# Nanobody substitutions at the surface of a universal stress protein

Target, a universal stress protein from Planctomycetales: MGLIQKVLVPTDFSTNADKALEFAMTLAASCQASLHLLYVDDDPLLNSPTTSEDFRAKFEDRMASTLASLLDDEHRRSLRTEYAVARGDAAMEIVDYAAEHEIDLIVVGTKGRSSIADILLGSVANKVVHKAKCPVVTVRP

Starting nanobody (numbered sequentially, not by an antibody scheme): EVQLVESGGGVVQPGGSLRLSCVASRIDLRLRITAWYRQTPGNQRDWLATILDDGSIAYADSVKGRFTVSRDNAKNTVYLQMNSLRPEDTALYYCRDIERGYWGQGTLVTVSS

Here is the predicted structure of the unmutated complex.
């Protein structure tokens, strides 16, 4: 864990995701690490074959701006940040992004609805924990 | 705080039409991405259409040609005009502010044969 230089925070703009982001911003600042924010659109909007390329580009640009707005002014000025919008299966896109960008730590929020194990996770977070090649931190609400 | 309120649902015969409204408070829909969804009991919400802040619109294949989205900026309202309704269109209809994930309470549409 002594080589944390890139932190990934996937978000669906939920309250749980906001709490994970708050933790990740503090951690990245403490480690002088860059922060990667990722939104994965698993909605058919971006996957529809009839959606124009222009519409997709506008949507992605707007969502990237929304990601940037999640940081307060201090962190926006002081943290190196990357914003990405992907489409597809959320867990797989998160894992693929982490591998492609050599992410050192993934920070995710949890959902408290699984009864499978002592570490109760939502379906996306659970898949990320099992498939990621780097450490994963789960942030409880 | 932020509220989205759907209205205009009701009972209609097959082939009929309804116009749903999504009225927002404390956010300006001219500056937001708004989408329409529907849900039947026990199923996930299905996406129907999205309107961008610049007025560009995309539709799901299942409703293209029958449903139309529009926005009235003076009333801070997004509409879903539903034509040629079928029994399978029976659902609870929601609007959503995509950028922050706010949902309305839903309005019920029943298409009875």
């Amino acid at each position: 864990m002594g080589l944390i230089q890139k932190v990934l925070v996937p978000t669906d703009f939920s309250t749980n995701a906001d709490k994970a982001l708050e933790f990740a911003m503090t951690l990245a600042a403490s480690c002088q690490a860059s922060l990667h924010l990722l939104y994965v659109d698993d909605d058919p909007l971006l996957n529809s074959p009839t959606t124009s390329e222009d519409f997709r580009a506008k949507f992605e640009d707007r969502m990237a701006s929304t990601l940037a707005s999640l940081l307060d002014d201090e962190h926006r000025r002081s943290l190196r940040t990357e914003y990405a919008v992907a489409r597809g299966d959320a867990a797989m896109e998160i894992v693929d992004y982490a591998a492609e960008h050599e992410i050192d730590l993934i920070v995710v929020g949890t959902k408290g609805r699984s009864s499978i194990a002592d570490i109760l996770l939502g379906s996306v977070a659970n898949k990320v924990v099992h498939k990621a090649k780097c450490p994963v931190v789960t942030v409880r609400p | 705080e932020v509220q989205l309120v759907e209205s205009g649902g009701g009972v209609v015969q097959p082939g009929g039409s309804l116009r749903l409204s999504c009225v927002a408070s404390r956010i300006d829909l001219r500056l937001r991405i708004t989408a329409w969804y529907r849900q039947t009991p026990g199923n996930q919400r299905d996406w129907l259409a999205t309107i961008l802040d610049d007025g560009s619109i995309a539709y799901a294949d299942s409703v293209k040609g029958r449903f139309t989205v529009s926005r009235d900026n003076a009333k801070n309202t997004v509409y879903l005009q539903m034509n040629s309704l079928r029994p399978e269109d029976t659902a609870l209809y929601y609007c959503r502010d995509i950028e922050r994930g706010y949902w309305g309470q839903g309005t019920l549409v029943t298409v009875s044969s």

All structures and outcomes below were computed, and none was measured in an experiment.

## CDR2 and the target's Phe55

The first candidate, I57L, was classified as affinity-neutral in the prediction. The binder's Ile57, in CDR2, only grazed the target's Phe55, and leucine did the same. Exchanging similar hydrophobic side chains probably mattered little at so peripheral a position. The starting design remained the baseline.

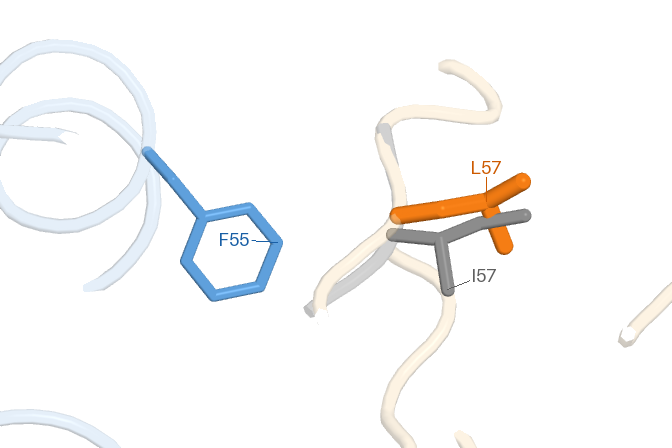
Close-up of I57L beside the target's Phe55, with the old side chain in gray, the new one in orange and target residues in blue. Only one of the repeated predictions is pictured each time, with dashes for its possible hydrogen bonds; only those that persist from model to model count as bonds in the text.

In the L52F variant, the predicted bond with the target was far weaker than in the baseline. Leu52 of CDR2 had rested against the target's helical residues Phe55 and Lys58. With phenylalanine, no reliable binding pose emerged. The ring may have been too bulky, but there were no dependable contacts to confirm this, and leucine stayed.

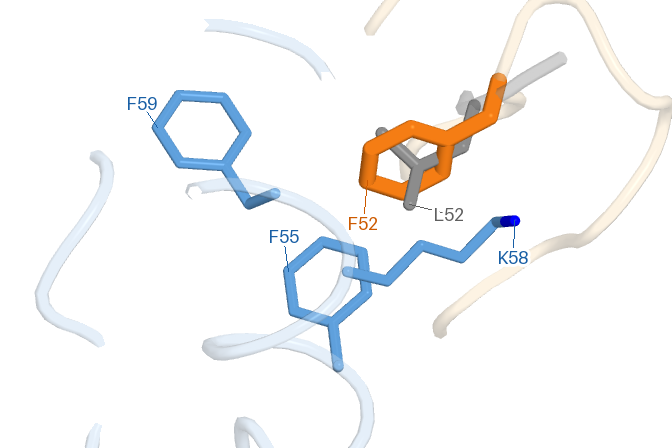
Close-up of L52F with the target's Phe55, Lys58 and Phe59.

With T50L, the binder was expected to bind about as before. Its Thr50, in CDR2, lay against the target's Leu45 and Phe55, and leucine kept both while reaching Phe59. Meanwhile, framework Trp47 lost its packing against the target's Asp43, which may have offset the added hydrophobic contact. The substitution was not kept.

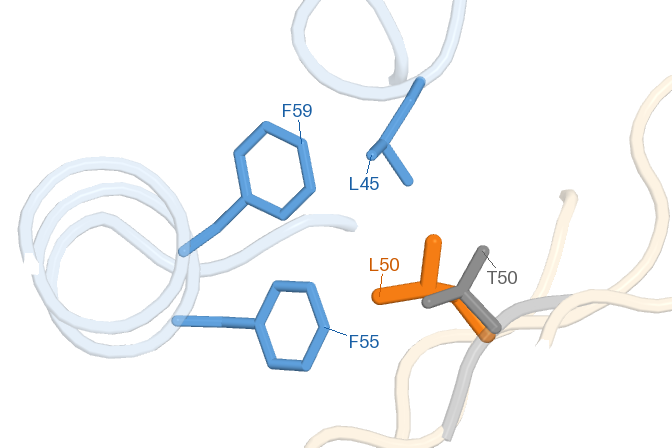
Close-up of T50L with the target's Leu45, Phe55 and Phe59.

## The CDRs across the Asp12 loop and the Phe59 helix

The G101N variant's modelled engagement with the target intensified. Gly101 in CDR3 had made no consistent contact, whereas asparagine brushed the target's loop of Asp12, Phe13 and Ser14. The binder's Glu99 also gained a hydrogen bond to the target's Thr66. A small, neutral amide plausibly suited this partly polar loop, though its contacts were still light. This candidate became the baseline.

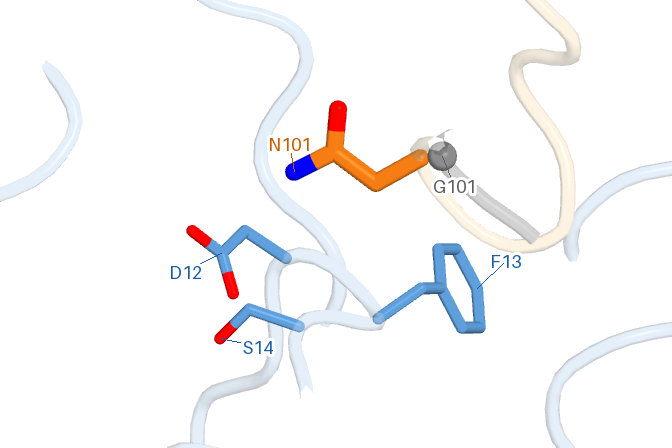
Close-up of G101N with the target's Asp12, Phe13 and Ser14.

Owing to I98F, the predicted complex strengthened. Both isoleucine and phenylalanine at this CDR3 position packed against the target's Phe59 and Met63, so the ring probably covered the same hydrophobic patch more fully. The binder's Asn101 also settled against the target's Ser14, although Glu99 lost its hydrogen bond to Thr66. The baseline now carried G101N+I98F.

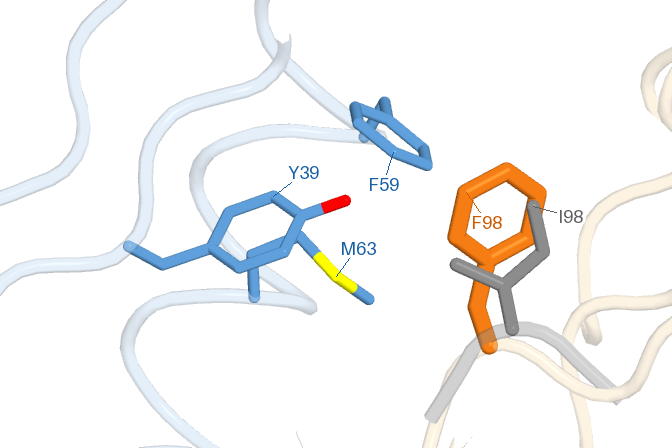
Close-up of I98F with the target's Tyr39, Phe59 and Met63.

L52F, tried on this new baseline, was classified as strongly affinity-reducing in the model. Phenylalanine touched the same target residues as leucine: Phe55, Lys58 and Phe59. Around it, however, the binder's Ser56 lost contact with the target's Phe55, Asp61 lost its hydrogen bond to the target's Thr50, and Phe98 left Met63. New packing by the binder's Trp47 and Phe98 evidently did not compensate. The larger ring seemed to disturb how the binder sat, and it was rejected again.

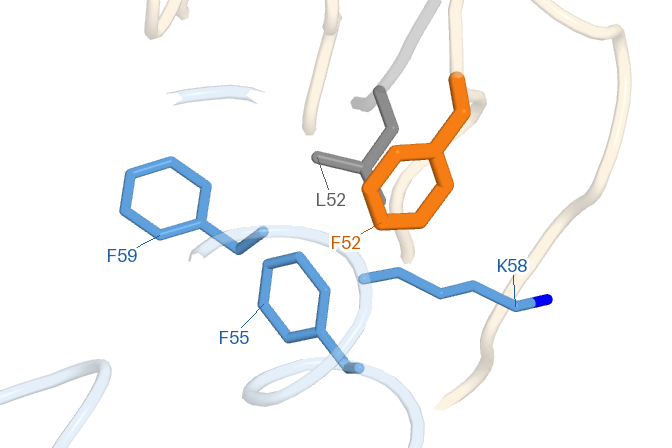
Close-up of L52F with the target's Phe55, Lys58 and Phe59.

In the N101D variant, computed binding was much weaker than in the baseline. By now the binder's Asn101 hydrogen-bonded to the backbone of the target's Asp12 and lay against Phe13 and Ser14. Aspartate gave up all of this for packing and a salt bridge with the target's Arg113. It is nearly the same size as asparagine, but lacks the side-chain hydrogen-bond donor and may have been repelled by Asp12. Asparagine was retained.

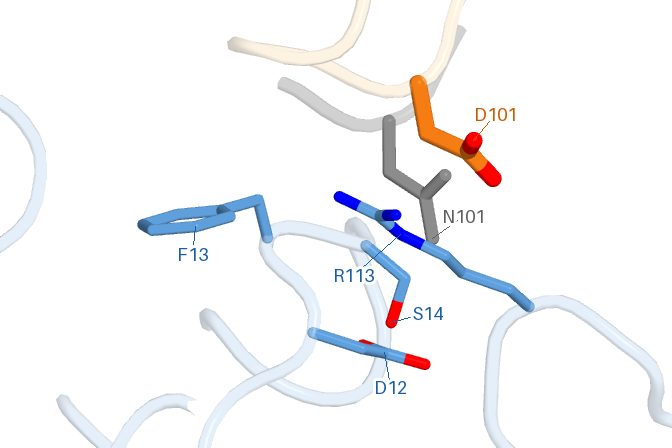
Close-up of N101D with the target's Asp12, Phe13, Ser14 and Arg113.

Carrying L31F, the binder was predicted to bind about as readily as before. This CDR1 residue hydrogen-bonded to the target's Arg62 through its backbone, which phenylalanine did equally well. The binder's Glu99 and Asn101 lost packing against the target's Thr66 and Phe13, respectively, at little apparent cost. Side-chain identity seemed to matter little at position 31, and the baseline was unchanged.

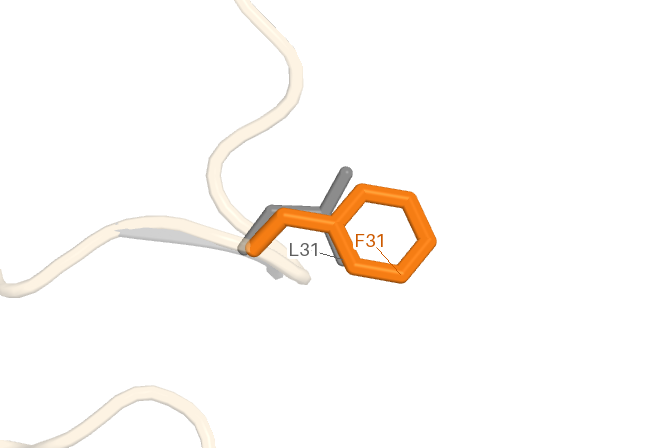
Close-up of L31F, with no target residue near enough to be drawn.

The N101Q variant's predicted engagement with the target faded. Glutamine preserved the hydrogen bond to the backbone of the target's Asp12 but lost asparagine's packing against Phe13 and Ser14. The binder's Phe98 also left the target's Met63, while Arg96 gained a salt bridge to Asp43. The amide was apparently not enough by itself, since an extra methylene seemed to spoil the close fit. Glutamine was not adopted.

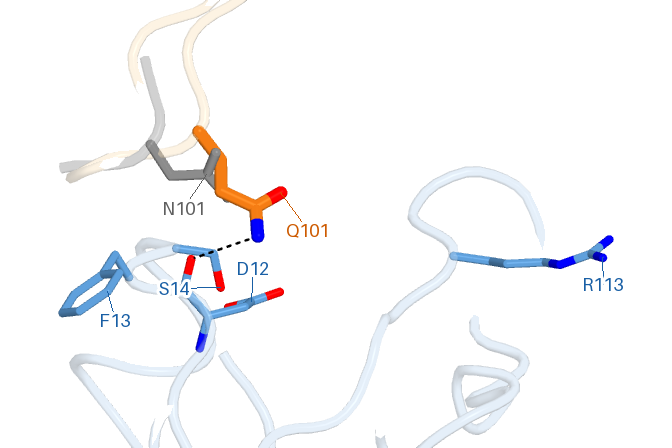
Close-up of N101Q with the target's Asp12, Phe13, Ser14 and Arg113.

With F98W, the modelled complex weakened. Tryptophan kept phenylalanine's contacts with the target's Phe59 and Met63, reached Phe13 and Tyr39, and hydrogen-bonded to Tyr39. Elsewhere, the binder's Leu31 lost its backbone hydrogen bond to the target's Arg62, Trp47 left Leu46, and Leu52 left Phe59, although the framework picked up other contacts. The bulkier indole may have won its local gains by shifting the rest of the binder. Phe98 stayed.

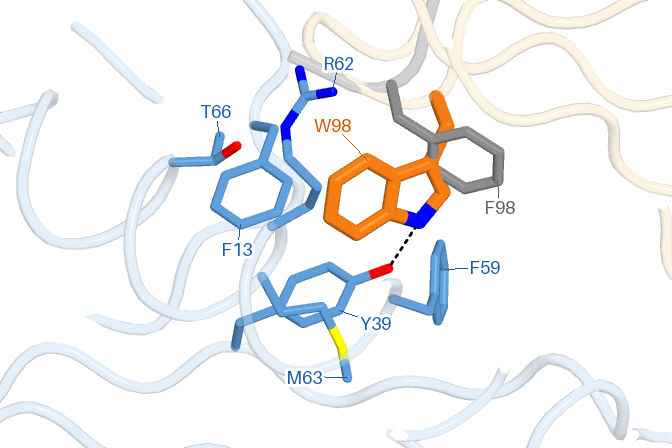
Close-up of F98W with the target's Phe13, Tyr39, Phe59, Arg62, Met63 and Thr66.

I33V was classified as affinity-enhancing in the prediction. Ile33 of CDR1 had packed against the target's Phe59 and Arg62. Valine held both and, despite being smaller, also touched Met63. Removing a carbon may have let the helix sit closer while preserving a branched hydrophobic surface. The baseline became G101N+I98F+I33V.

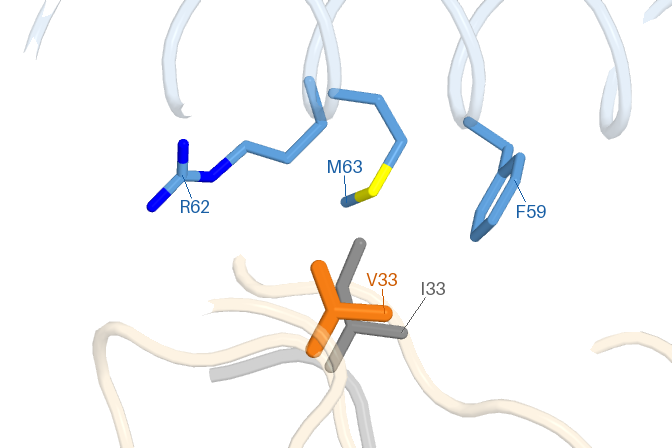
Close-up of I33V with the target's Phe59, Arg62 and Met63.

## CDR2 and CDR3 around the hydrophobic patch

In the S56Y variant, the computed bond with the target was weaker than in the baseline. Ser56 of CDR2 had touched the target's Phe55 and hydrogen-bonded to Lys58. Tyrosine packed against both but lost the hydrogen bond, presumably because its hydroxyl lay too far from the backbone. The aromatic surface did not appear to repay that loss, so serine was kept.

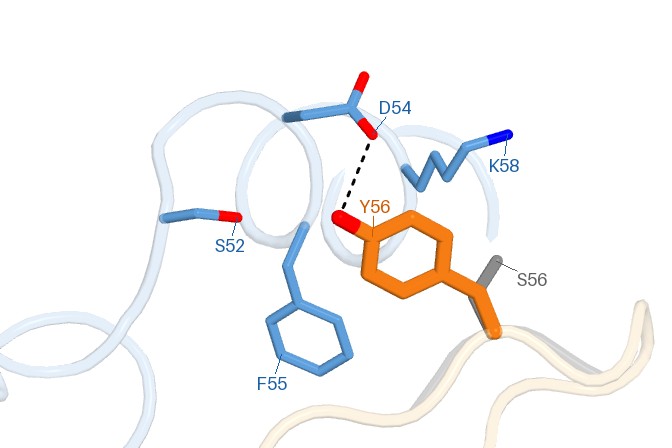
Close-up of S56Y with the target's Ser52, Asp54, Phe55 and Lys58.

Given F98W on the Val33 baseline, the binder was expected to bind far less readily. Its Phe98 now lay against the target's Leu46, Phe59 and Met63. Tryptophan kept the latter pair but traded Leu46 for Tyr39 and the charged Asp43. The binder's Trp47 also lost the target's Leu46, and Glu99 lost Thr66, while Tyr37 and Thr50 of the binder gained packing. On both backgrounds, tryptophan looked too large for this site, and it was again discarded.

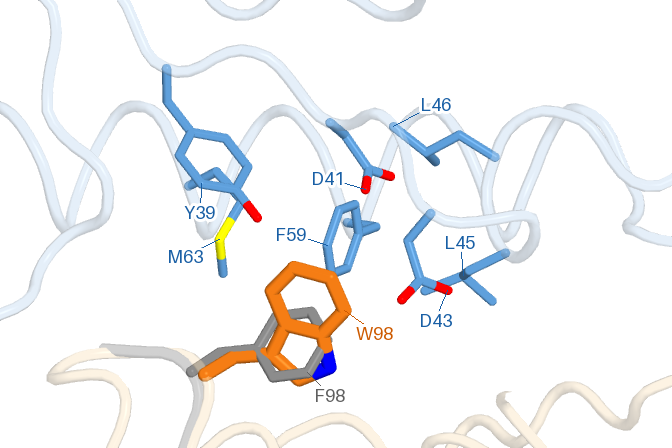
Close-up of F98W with target residues including Tyr39, Asp43, Leu46, Phe59 and Met63.

The N101K variant's modelled engagement with the target fell sharply. Lysine formed a salt bridge with the target's Asp12, but abandoned asparagine's hydrogen bond to that residue's backbone and its packing against Phe13 and Ser14. As with aspartate, an ion pair seemed a poor substitute for a short, neutral amide fitted to the loop. The baseline kept Asn101.

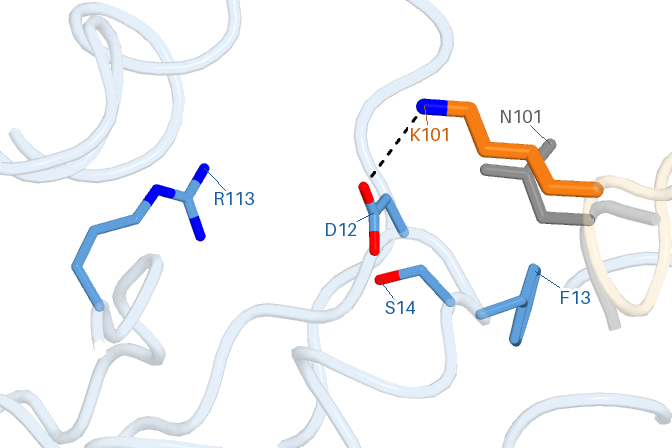
Close-up of N101K with the target's Asp12, Phe13, Ser14 and Arg113.

Owing to A58I, the predicted complex weakened greatly. Ala58 in CDR2 had touched only the target's Phe55, and isoleucine added Leu45 and Thr51. The surrounding contacts rearranged: the binder's Trp47 moved from the target's Leu46 to Pro44, Tyr37 and Arg96 gained contacts with Asp43, and Glu99 left Thr66. The branched side chain probably acted as a wedge where only a methyl group fitted comfortably. Alanine remained.

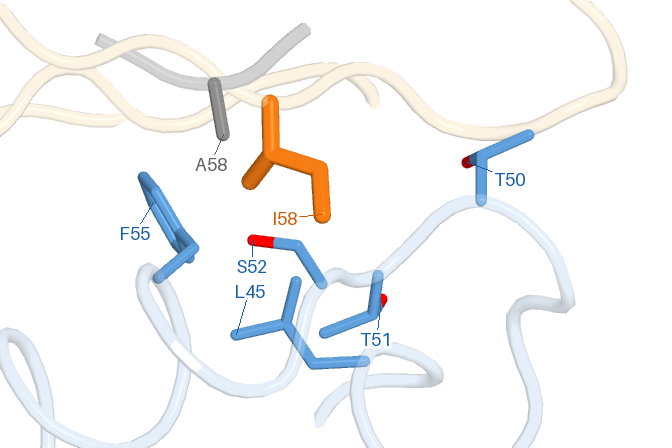
Close-up of A58I with the target's Leu45, Thr50, Thr51, Ser52 and Phe55.

## CDR3 and the target's Asp18

R100F was classified as strongly affinity-reducing in the model. In the baseline, Arg100 of CDR3 formed a salt bridge with the target's helical Asp18. Phenylalanine could not pair with that carboxylate and only skimmed the target's Phe13 and Ser14. The lost charge pair was the likely cost, and the candidate was set aside.

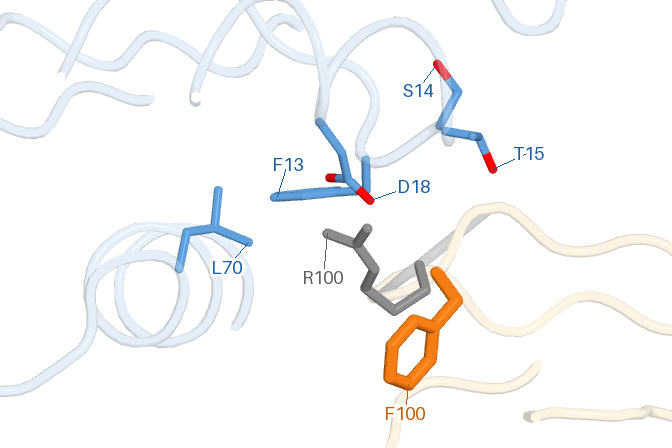
Close-up of R100F with the target's Phe13, Ser14, Thr15, Asp18 and Leu70.

In the R100N variant, predicted binding was far weaker than in the baseline. Asparagine also lost the salt bridge to the target's Asp18 and made only glancing contact with Phe13. Since neither an aromatic nor a short polar residue could replace it, arginine probably mattered for its charge and reach, and it was retained.

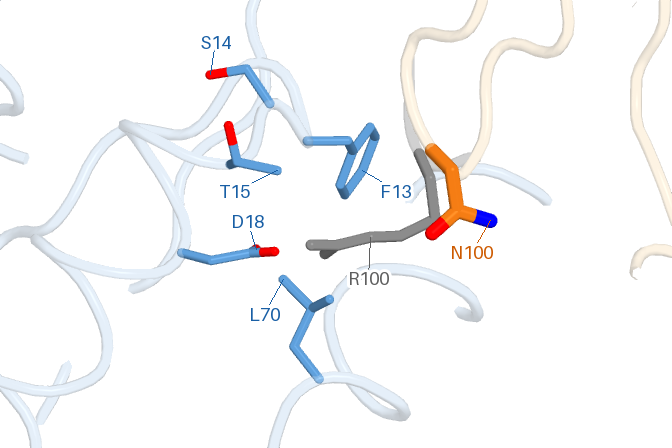
Close-up of R100N with the target's Phe13, Ser14, Thr15, Asp18 and Leu70.

## The resulting interface

The best design was I33V+I98F+G101N, which had a confidently modelled interface and was predicted to bind far better than the starting nanobody.

Final sequence: EVQLVESGGGVVQPGGSLRLSCVASRIDLRLRVTAWYRQTPGNQRDWLATILDDGSIAYADSVKGRFTVSRDNAKNTVYLQMNSLRPEDTALYYCRDFERNYWGQGTLVTVSS

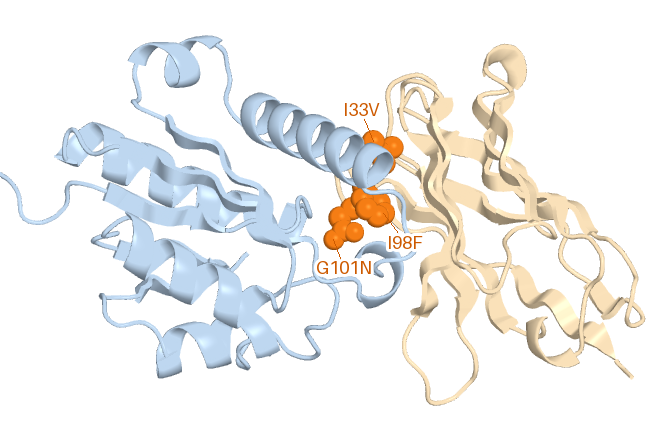
The whole final complex, with the target in pale blue, the binder in pale orange and the side chains that differ from the start as orange spheres.

The predictions favored closely fitted hydrophobic side chains over the target's Leu45, Leu46, Phe55, Phe59 and Met63. On the binder, this meant valine at 33, leucine at 52, alanine at 58 and phenylalanine at 98, with framework Trp47 covering the target's leucines.

Around that patch, they favored specific polar partners: a short, neutral amide at binder position 101 for the target's Asp12–Ser14 loop, arginine at 100 for Asp18, and serine at 56 for Lys58. The model also paired the binder's Asp54 with the target's Lys58, and Asp53 and Glu99 with Arg62, though these residues were never varied. Binder positions 31, 50 and 57 tolerated the substitutions tried without a clear gain.

The predictions disfavored extra bulk at binder positions 52, 56 and 58, tryptophan at 98, a charged or longer side chain at 101, and loss of the positive charge at 100. Larger residues often touched more of the target yet fared worse, so a new contact was best judged alongside those it displaced.